Student: The target is a DUF1488 domain-containing protein from Shewanella: MNQSVIFGDSCQWDTDRSSVHFVAQQQGMTIDCYINLAALLALSGLEEAQPQQVIALFEQFRFDIEDRAQELIDQEAVDEQGCLVINSI

The starting design is a 79-residue minibinder: GEAARDAAEAERLLAFIERRAALARRLGLAADISRLGPDELLVYFREPRGPEPPRERRVRRYFSRQIERLAELRRRLAQ

Backbone model:
């Protein structure tokens, strides 16, 4: 059932959300995606990370993160603002 | 038209597959997949595979989704 989901190559730290922001596009629609710090730490096995380290962790685990985002998109698990939030992988 | 939209989507998928193959190569992931072109991947994913580590399985699933969609688009464009 999957329509093409294409992820952008950039990502950035969002201090207000304590998360890394990245984007997906599906059939012309932009989906704002976030993975929170706790999920990144659990995925990487670290107890803490500075914002600069978090971006490197995101890139190291980009396949795992995007695979999870794809699962959530398939389930239509966006919040009321249309954002996709990854709390765990 | 509809054929033009399908061709544009196929082009975007090809570019995306190549960008993620480059990432996989940079990270040392899925070496059997990341050096293959789209036509080789179409053949690769027809064959069954045994059990895989969870991370390699995710990378394989990641690519197979895009390759299946590309195959579908190519079929529609050939009609």
């Amino acid at each position: 059932m999957n329509q093409s989901v294409i992820f952008g190559d950039s990502c950035q730290w969002d201090t207000d959300r304590s998360s890394v922001h990245f984007v997906a596009q599906q059939q012309g629609m932009t989906i704002d995606c976030y993975i929170n710090l706790a999920a990144l730490l659990a995925l990487s096995g670290l107890e803490e990370a500075q914002p600069q380290q978090v971006i490197a962790l995101f890139e190291q685990f980009r396949f795992d993160i995007e695979d999870r985002a794809q699962e959530l998109i398939d389930q239509e698990a966006v919040d009321e603002q249309g954002c996709l939030v990854i709390n765990s992988i | 038209g509809e054929a033009a939209r399908d061709a544009a989507e196929a082009e975007r998928l090809l570019a995306f597959i190549e960008r993620r193959a480059a990432l996989a190569r940079r990270l040392g992931l899925a070496a059997d997949i990341s050096r293959l072109g789209p036509d080789e991947l179409l053949v690769y994913f027809r064959e069954p595979r045994g059990p895989e580590p969870p991370r390699e399985r995710r990378v394989r699933r990641y690519f197979s989704r895009q390759i299946e969609r590309l195959a579908e688009l190519r079929r529609r464009l050939a009609q």

Where do they meet?

Tutor: Every structure and binding effect we discuss is computed, not measured. Two binder helices surround target Phe63, on a helix that also carries acidic Asp64, Glu66 and Asp67. The binder also contacts the target's N-terminal loop, from Ser4 to Asp9. From here on, residues are the binder's unless I say target, and each trial is compared with the parent, the best design so far.

Student: Describe the change in predicted affinity from Arg12Gln+Leu42Arg.

Tutor: Predicted affinity rises, and this becomes the parent. Position 12, in the first helix, only grazes target Ile6 with either side chain, while strand position 42 has no lasting contact before or after. The contacts don't explain the gain.

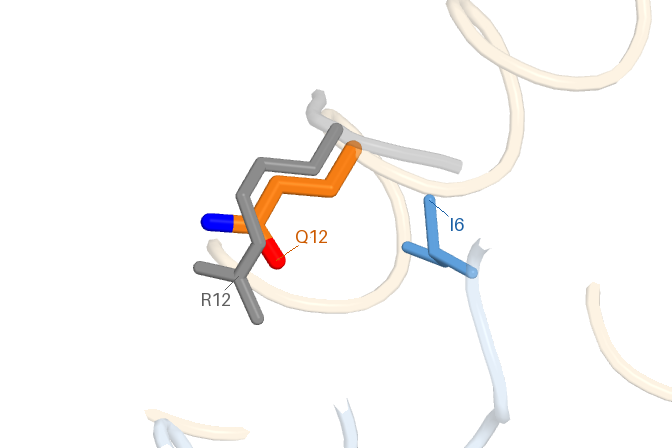
Arg12Gln beside target Ile6, with the old side chain gray, the new one orange and the target blue. Dashes in these pictures mark polar contacts in a single prediction; the description keeps to bonds found in a majority of the models.

Student: I'm tempted to drop Gln12Arg+Arg55Pro+Tyr62Phe. Would I miss a better binder?

Tutor: No, predicted binding declines sharply, and no reliable complex emerges. In the parent, Arg55 hydrogen-bonds to the backbone of target Gln60 and pairs with target Asp64, while Tyr62 hydrogen-bonds to target Glu66. Neither replacement has the polar group for this, and proline may distort the second helix.

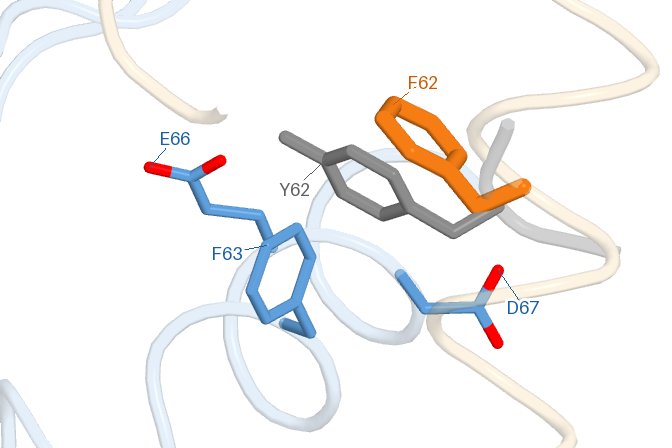
Tyr62Phe overlaid on the parent's pose, near target Phe63, Glu66 and Asp67.

Student: What's the likely effect of Glu9Arg+Leu27Phe+Arg55Thr?

Tutor: Likely a large loss in predicted binding, with no dependable placement on the target. The mutations reverse the charge of a residue hydrogen-bonded to target Ser4, enlarge one resting against target Gln60 and Phe63, and remove Arg55. Any could be responsible.

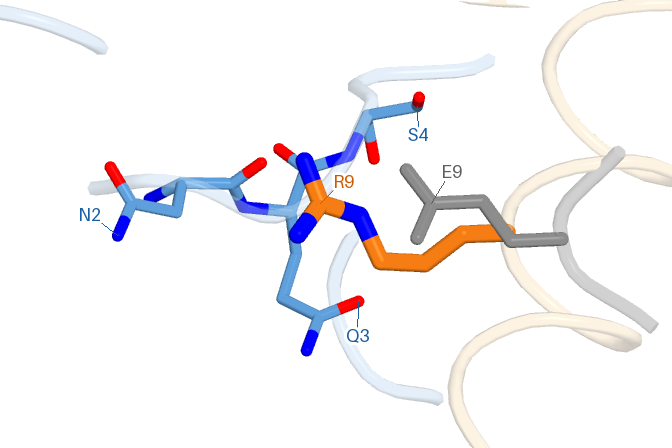
Glu9Arg overlaid on the parent's pose, near target Asn2, Gln3 and Ser4.

Student: How does predicted affinity change with Ala24Asp+Arg55Met?

Tutor: It falls steeply, leaving the binding arrangement uncertain. Ala24 lies against target Phe63, where burying a charge would probably be costly, and methionine cannot reproduce Arg55's salt bridge.

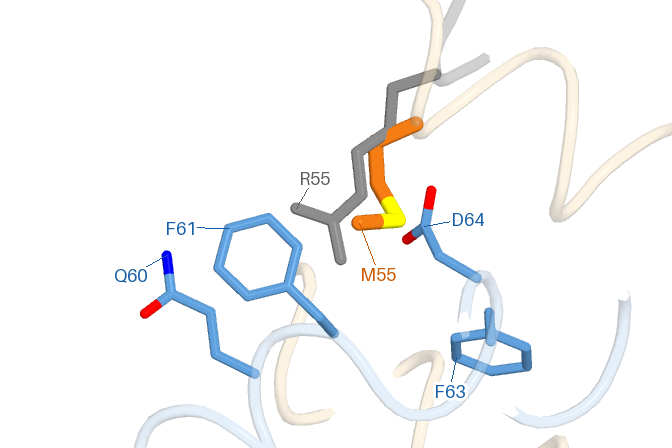
Arg55Met overlaid on the parent's pose, near target Gln60, Phe61, Phe63 and Asp64.

Student: Would skipping Phe16Tyr+Leu23Met+Arg61His mean missing a better binder?

Tutor: No, modelled binding is far weaker. Tyr16 adds a hydrogen bond to the backbone of target Phe7, but Arg19 loses its own bond there. Met23 keeps leucine's contacts with target Arg62 and Phe63. His61 trades a salt bridge to target Asp67 for a hydrogen bond, possibly weakening attraction to that acidic helix.

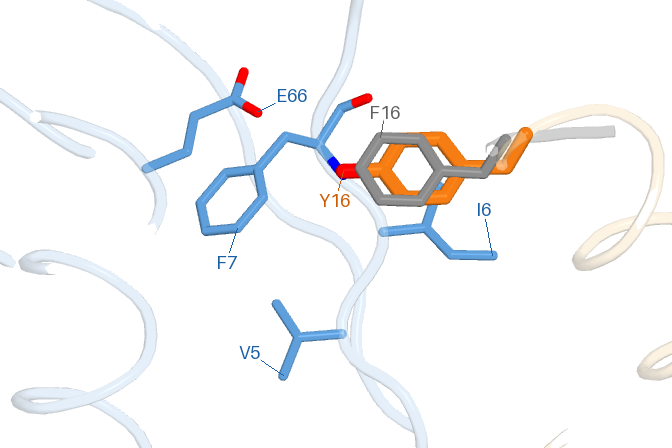
Phe16Tyr with target Val5, Ile6, Phe7 and Glu66.

Student: What should I expect from Leu41Phe+Arg55Leu+Tyr62Phe?

Tutor: A predicted loss in binding. Leu55 merely brushes target Asp64, and Phe62 keeps target Phe63 but loses target Glu66 and Asp67. Strand position 41 stays out of steady contact, so the missing polar interactions seem the likelier cause.

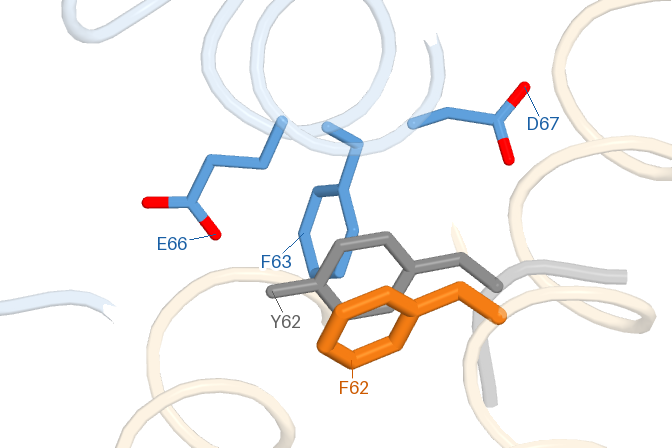
Tyr62Phe with target Phe63, Glu66 and Asp67.

Student: Describe what Leu29Phe+Asp32Glu+Gln66Lys does to affinity.

Tutor: Predicted affinity rises, making this the parent. Loop residue 29 still meets target Phe63, perhaps more favorably ring against ring. Lys66 brings positive charge near target Asp67, though it hardly touches, and position 32 has no steady contact. The gain comes even though Arg55 loses its salt bridge, and no single mutation can be credited.

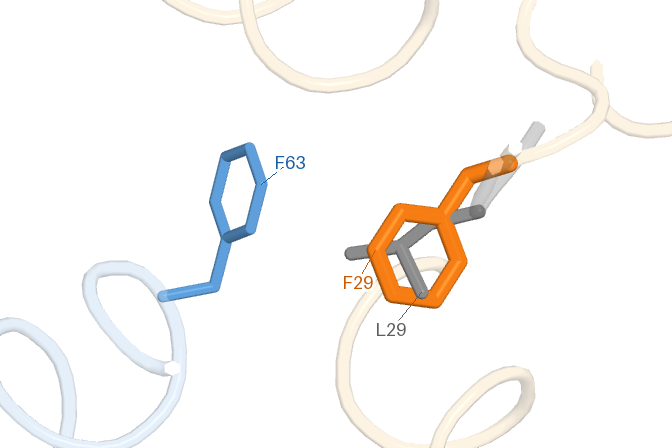
Leu29Phe beside target Phe63.

Student: If I drop Ala24Gly+Phe29Tyr, do I miss an improvement?

Tutor: No, predicted binding declines. Tyr29 still meets target Phe63, but Gly24 almost loses touch with it. Removing alanine's methyl group may leave a gap and loosen the helix, although tyrosine's hydroxyl could also contribute.

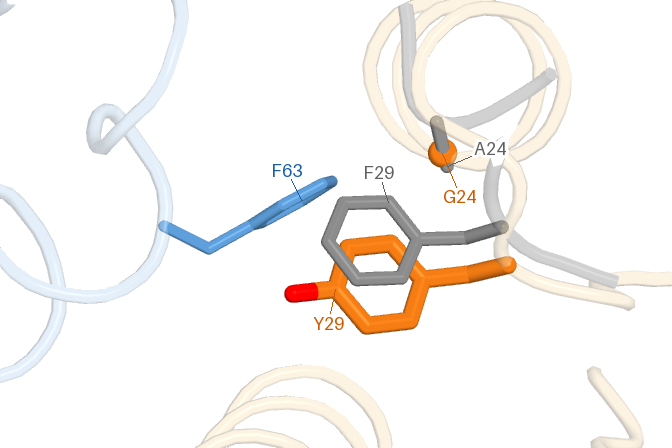
Phe29Tyr and Ala24Gly around target Phe63.

Student: What's the likely effect of Arg20Tyr+Phe29Met+Arg58Met?

Tutor: A large predicted loss, without a trustworthy bound structure. In the parent, Arg20 bridges target Asp9 and Glu66, linking loop and helix, and Arg58 pairs with target Asp64. Neutral replacements cannot form those salt bridges, a plausible reason for the loss.

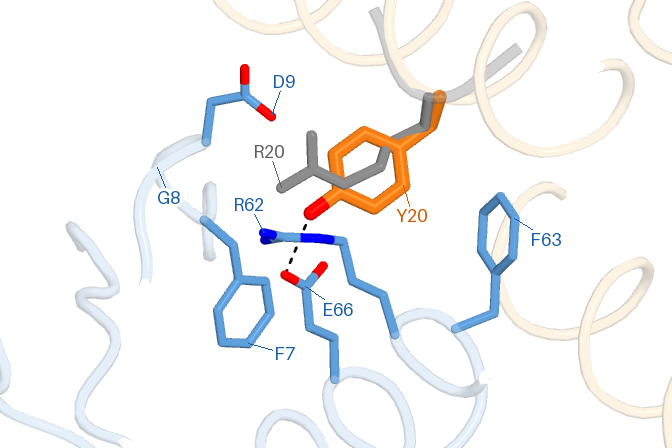
Arg20Tyr with nearby target residues, including Asp9, Phe63 and Glu66.

Student: How does affinity respond to Leu23Trp+Phe63Tyr?

Tutor: Predicted affinity falls sharply. Trp23 additionally reaches target Glu59, and the binder's Tyr63 still meets target Phe63, but Tyr62 loses contact with that ring. Larger side chains may disturb the fit around it.

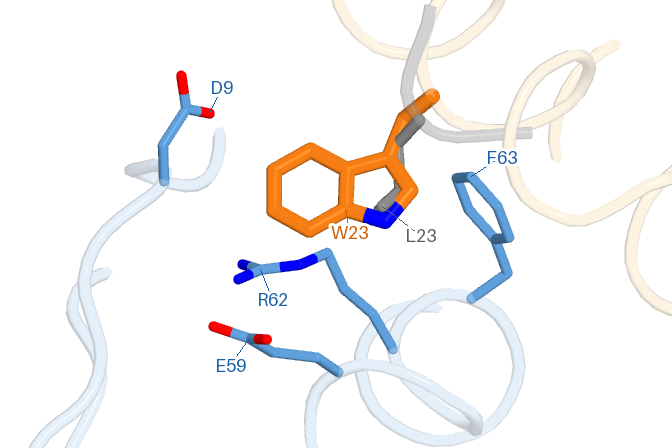
Leu23Trp with target Asp9, Glu59, Arg62 and Phe63.

Student: I'm tempted to leave out Arg20Lys+Phe29Leu+Glu32Asp. Would I lose a better binder?

Tutor: No, it is predicted to bind far more weakly. Lys20 keeps both salt bridges but loses the hydrogen bond to the backbone of target Gly8, suggesting that arginine's branched tip offers more than charge. The other mutations undo part of an earlier gain, so the cause may be shared.

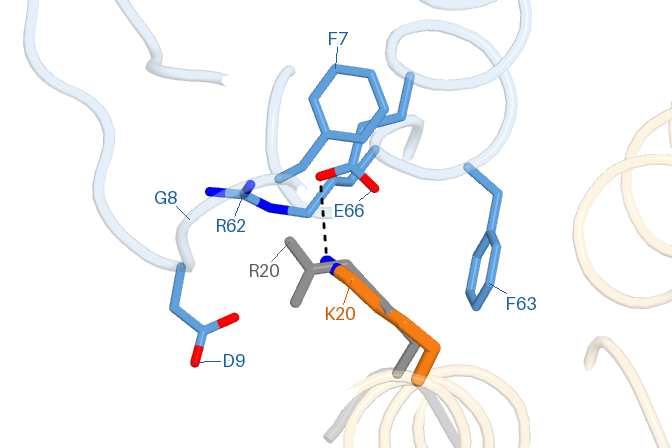
Arg20Lys with nearby target residues, including Gly8, Asp9 and Glu66.

Student: What is Glu9Asp+Arg19His likely to do?

Tutor: Weaken predicted binding. The binder's shorter Asp9 loses the hydrogen bonds to target Ser4. His19 hydrogen-bonds to target Asp9 in place of a salt bridge and gives up the backbone of target Phe7. Reach may matter along this loop.

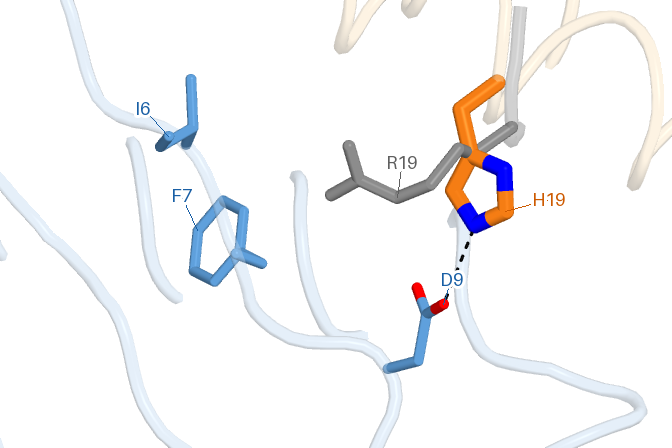
Arg19His with target Ile6, Phe7 and Asp9.

Student: Describe the affinity change from Arg55Tyr+Arg58Tyr+Val59Ser.

Tutor: Computed affinity falls a long way. The tyrosines touch target Phe61 and Asp64, but the backbone bond to target Gln60 and Arg58's salt bridge are gone. Ser59 puts a polar group against target Phe63, probably a poorer partner than valine.

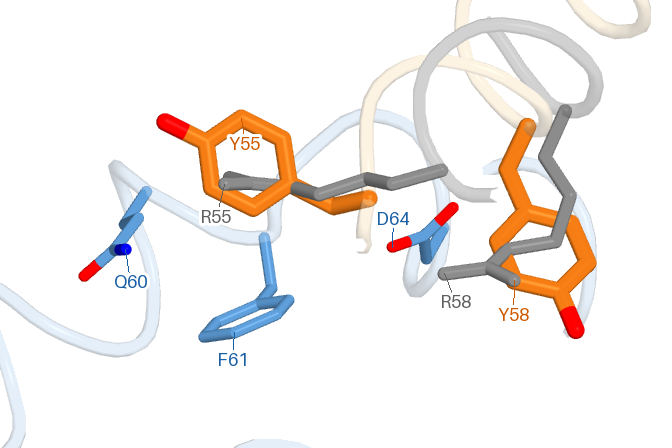
Arg55Tyr and Arg58Tyr with target Gln60, Phe61 and Asp64.

Student: Would discarding Glu9Asp+Ala24Gln+Lys66Glu cost me a better binder?

Tutor: No, predicted binding declines greatly. Position 9 again loses its hold on target Ser4. Gln24 brings polar bulk against target Phe63, and Glu66 adds negative charge near an acidic surface, either of which could hurt too.

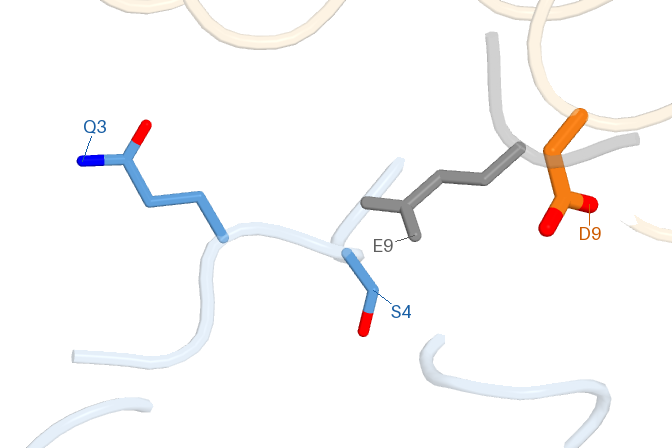
Glu9Asp with target Gln3 and Ser4.

Student: What's the likely effect of Arg19Gly+Arg55Glu+Phe63Trp?

Tutor: A large loss in modelled binding. Gly19 gives up target Phe7 and Asp9. Glu55 loses the bond to target Gln60 and sits near target Asp64, which may repel it. The binder's Trp63 has no steady contact with target Phe63, despite its larger ring system.

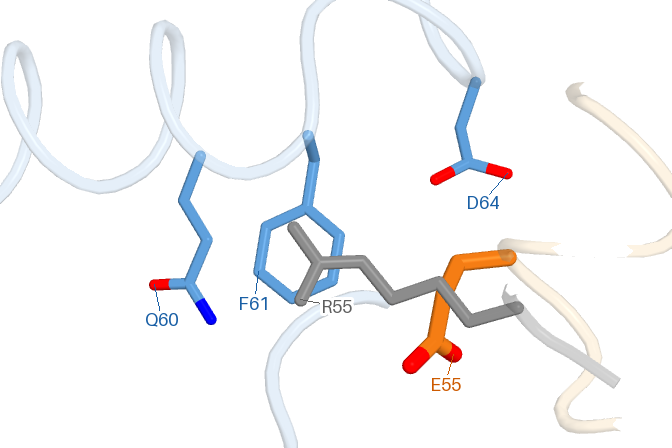
Arg55Glu with target Gln60, Phe61 and Asp64.

Student: How does predicted affinity change with Ala21Val+Tyr44Ala+Glu56Leu?

Tutor: It rises, and this becomes the parent. None of these positions steadily contacts the target before or after. Elsewhere, Leu27 regains target Phe63 and Arg69 bonds to the backbone of target Asn2, while some packing disappears, including Phe29's on target Phe63. The binder may settle differently, but the contacts give no clear explanation.

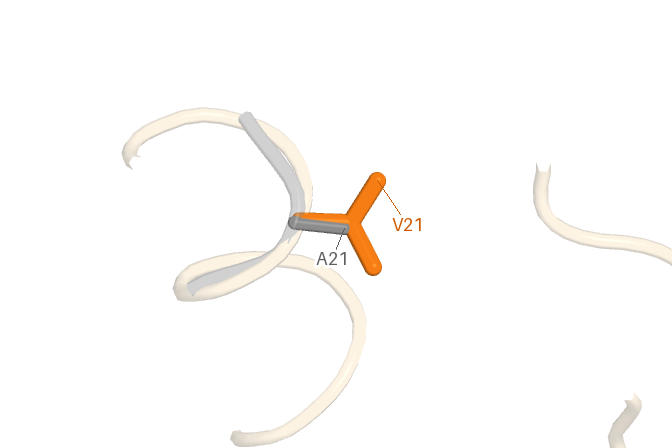
Ala21Val, with no target residue close enough to be drawn.

Student: Which design is best overall?

Tutor: That one, with predicted binding far better than the start. It carries Arg12Gln+Leu42Arg, Leu29Phe+Asp32Glu+Gln66Lys and Ala21Val+Tyr44Ala+Glu56Leu, and its interface is modelled with confidence.

Its sequence is: GEAARDAAEAEQLLAFIERRVALARRLGFAAEISRLGPDELRVAFREPRGPEPPRLRRVRRYFSRKIERLAELRRRLAQ

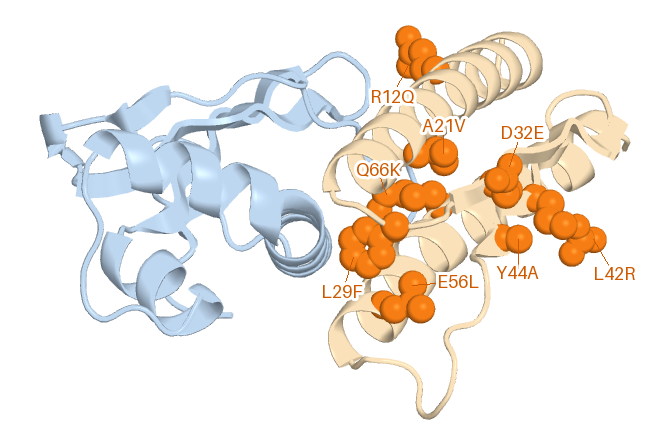
The final complex, with the target pale blue, the binder pale orange and side chains that differ from the start as orange spheres.

Student: So what does this target want from a binder?

Tutor: Mutations always came in groups, so preferences at single positions are inferences. The predictions favor a snug nonpolar cradle for target Phe63, made of Leu23, a small Ala24, Leu27, Val59, Tyr62 and the binder's Phe63.

Around it, they favor arginines facing acids: Arg19 and Arg20 at target Asp9, Arg20 also at target Glu66, Arg58 at target Asp64 and Arg65 at target Asp67. Hydrogen bonds complete the interface, from the long side chains of Glu9 and Arg69 to target Ser4, from Tyr62's hydroxyl to target Glu66, and from Arg55 to the backbone of target Gln60.

They argue against replacing Arg19, Arg20, Arg55 or Arg58, shortening Glu9, adding acids near the target's acidic helix, putting polar groups at 24 or 59, and enlarging binder positions 23 and 63.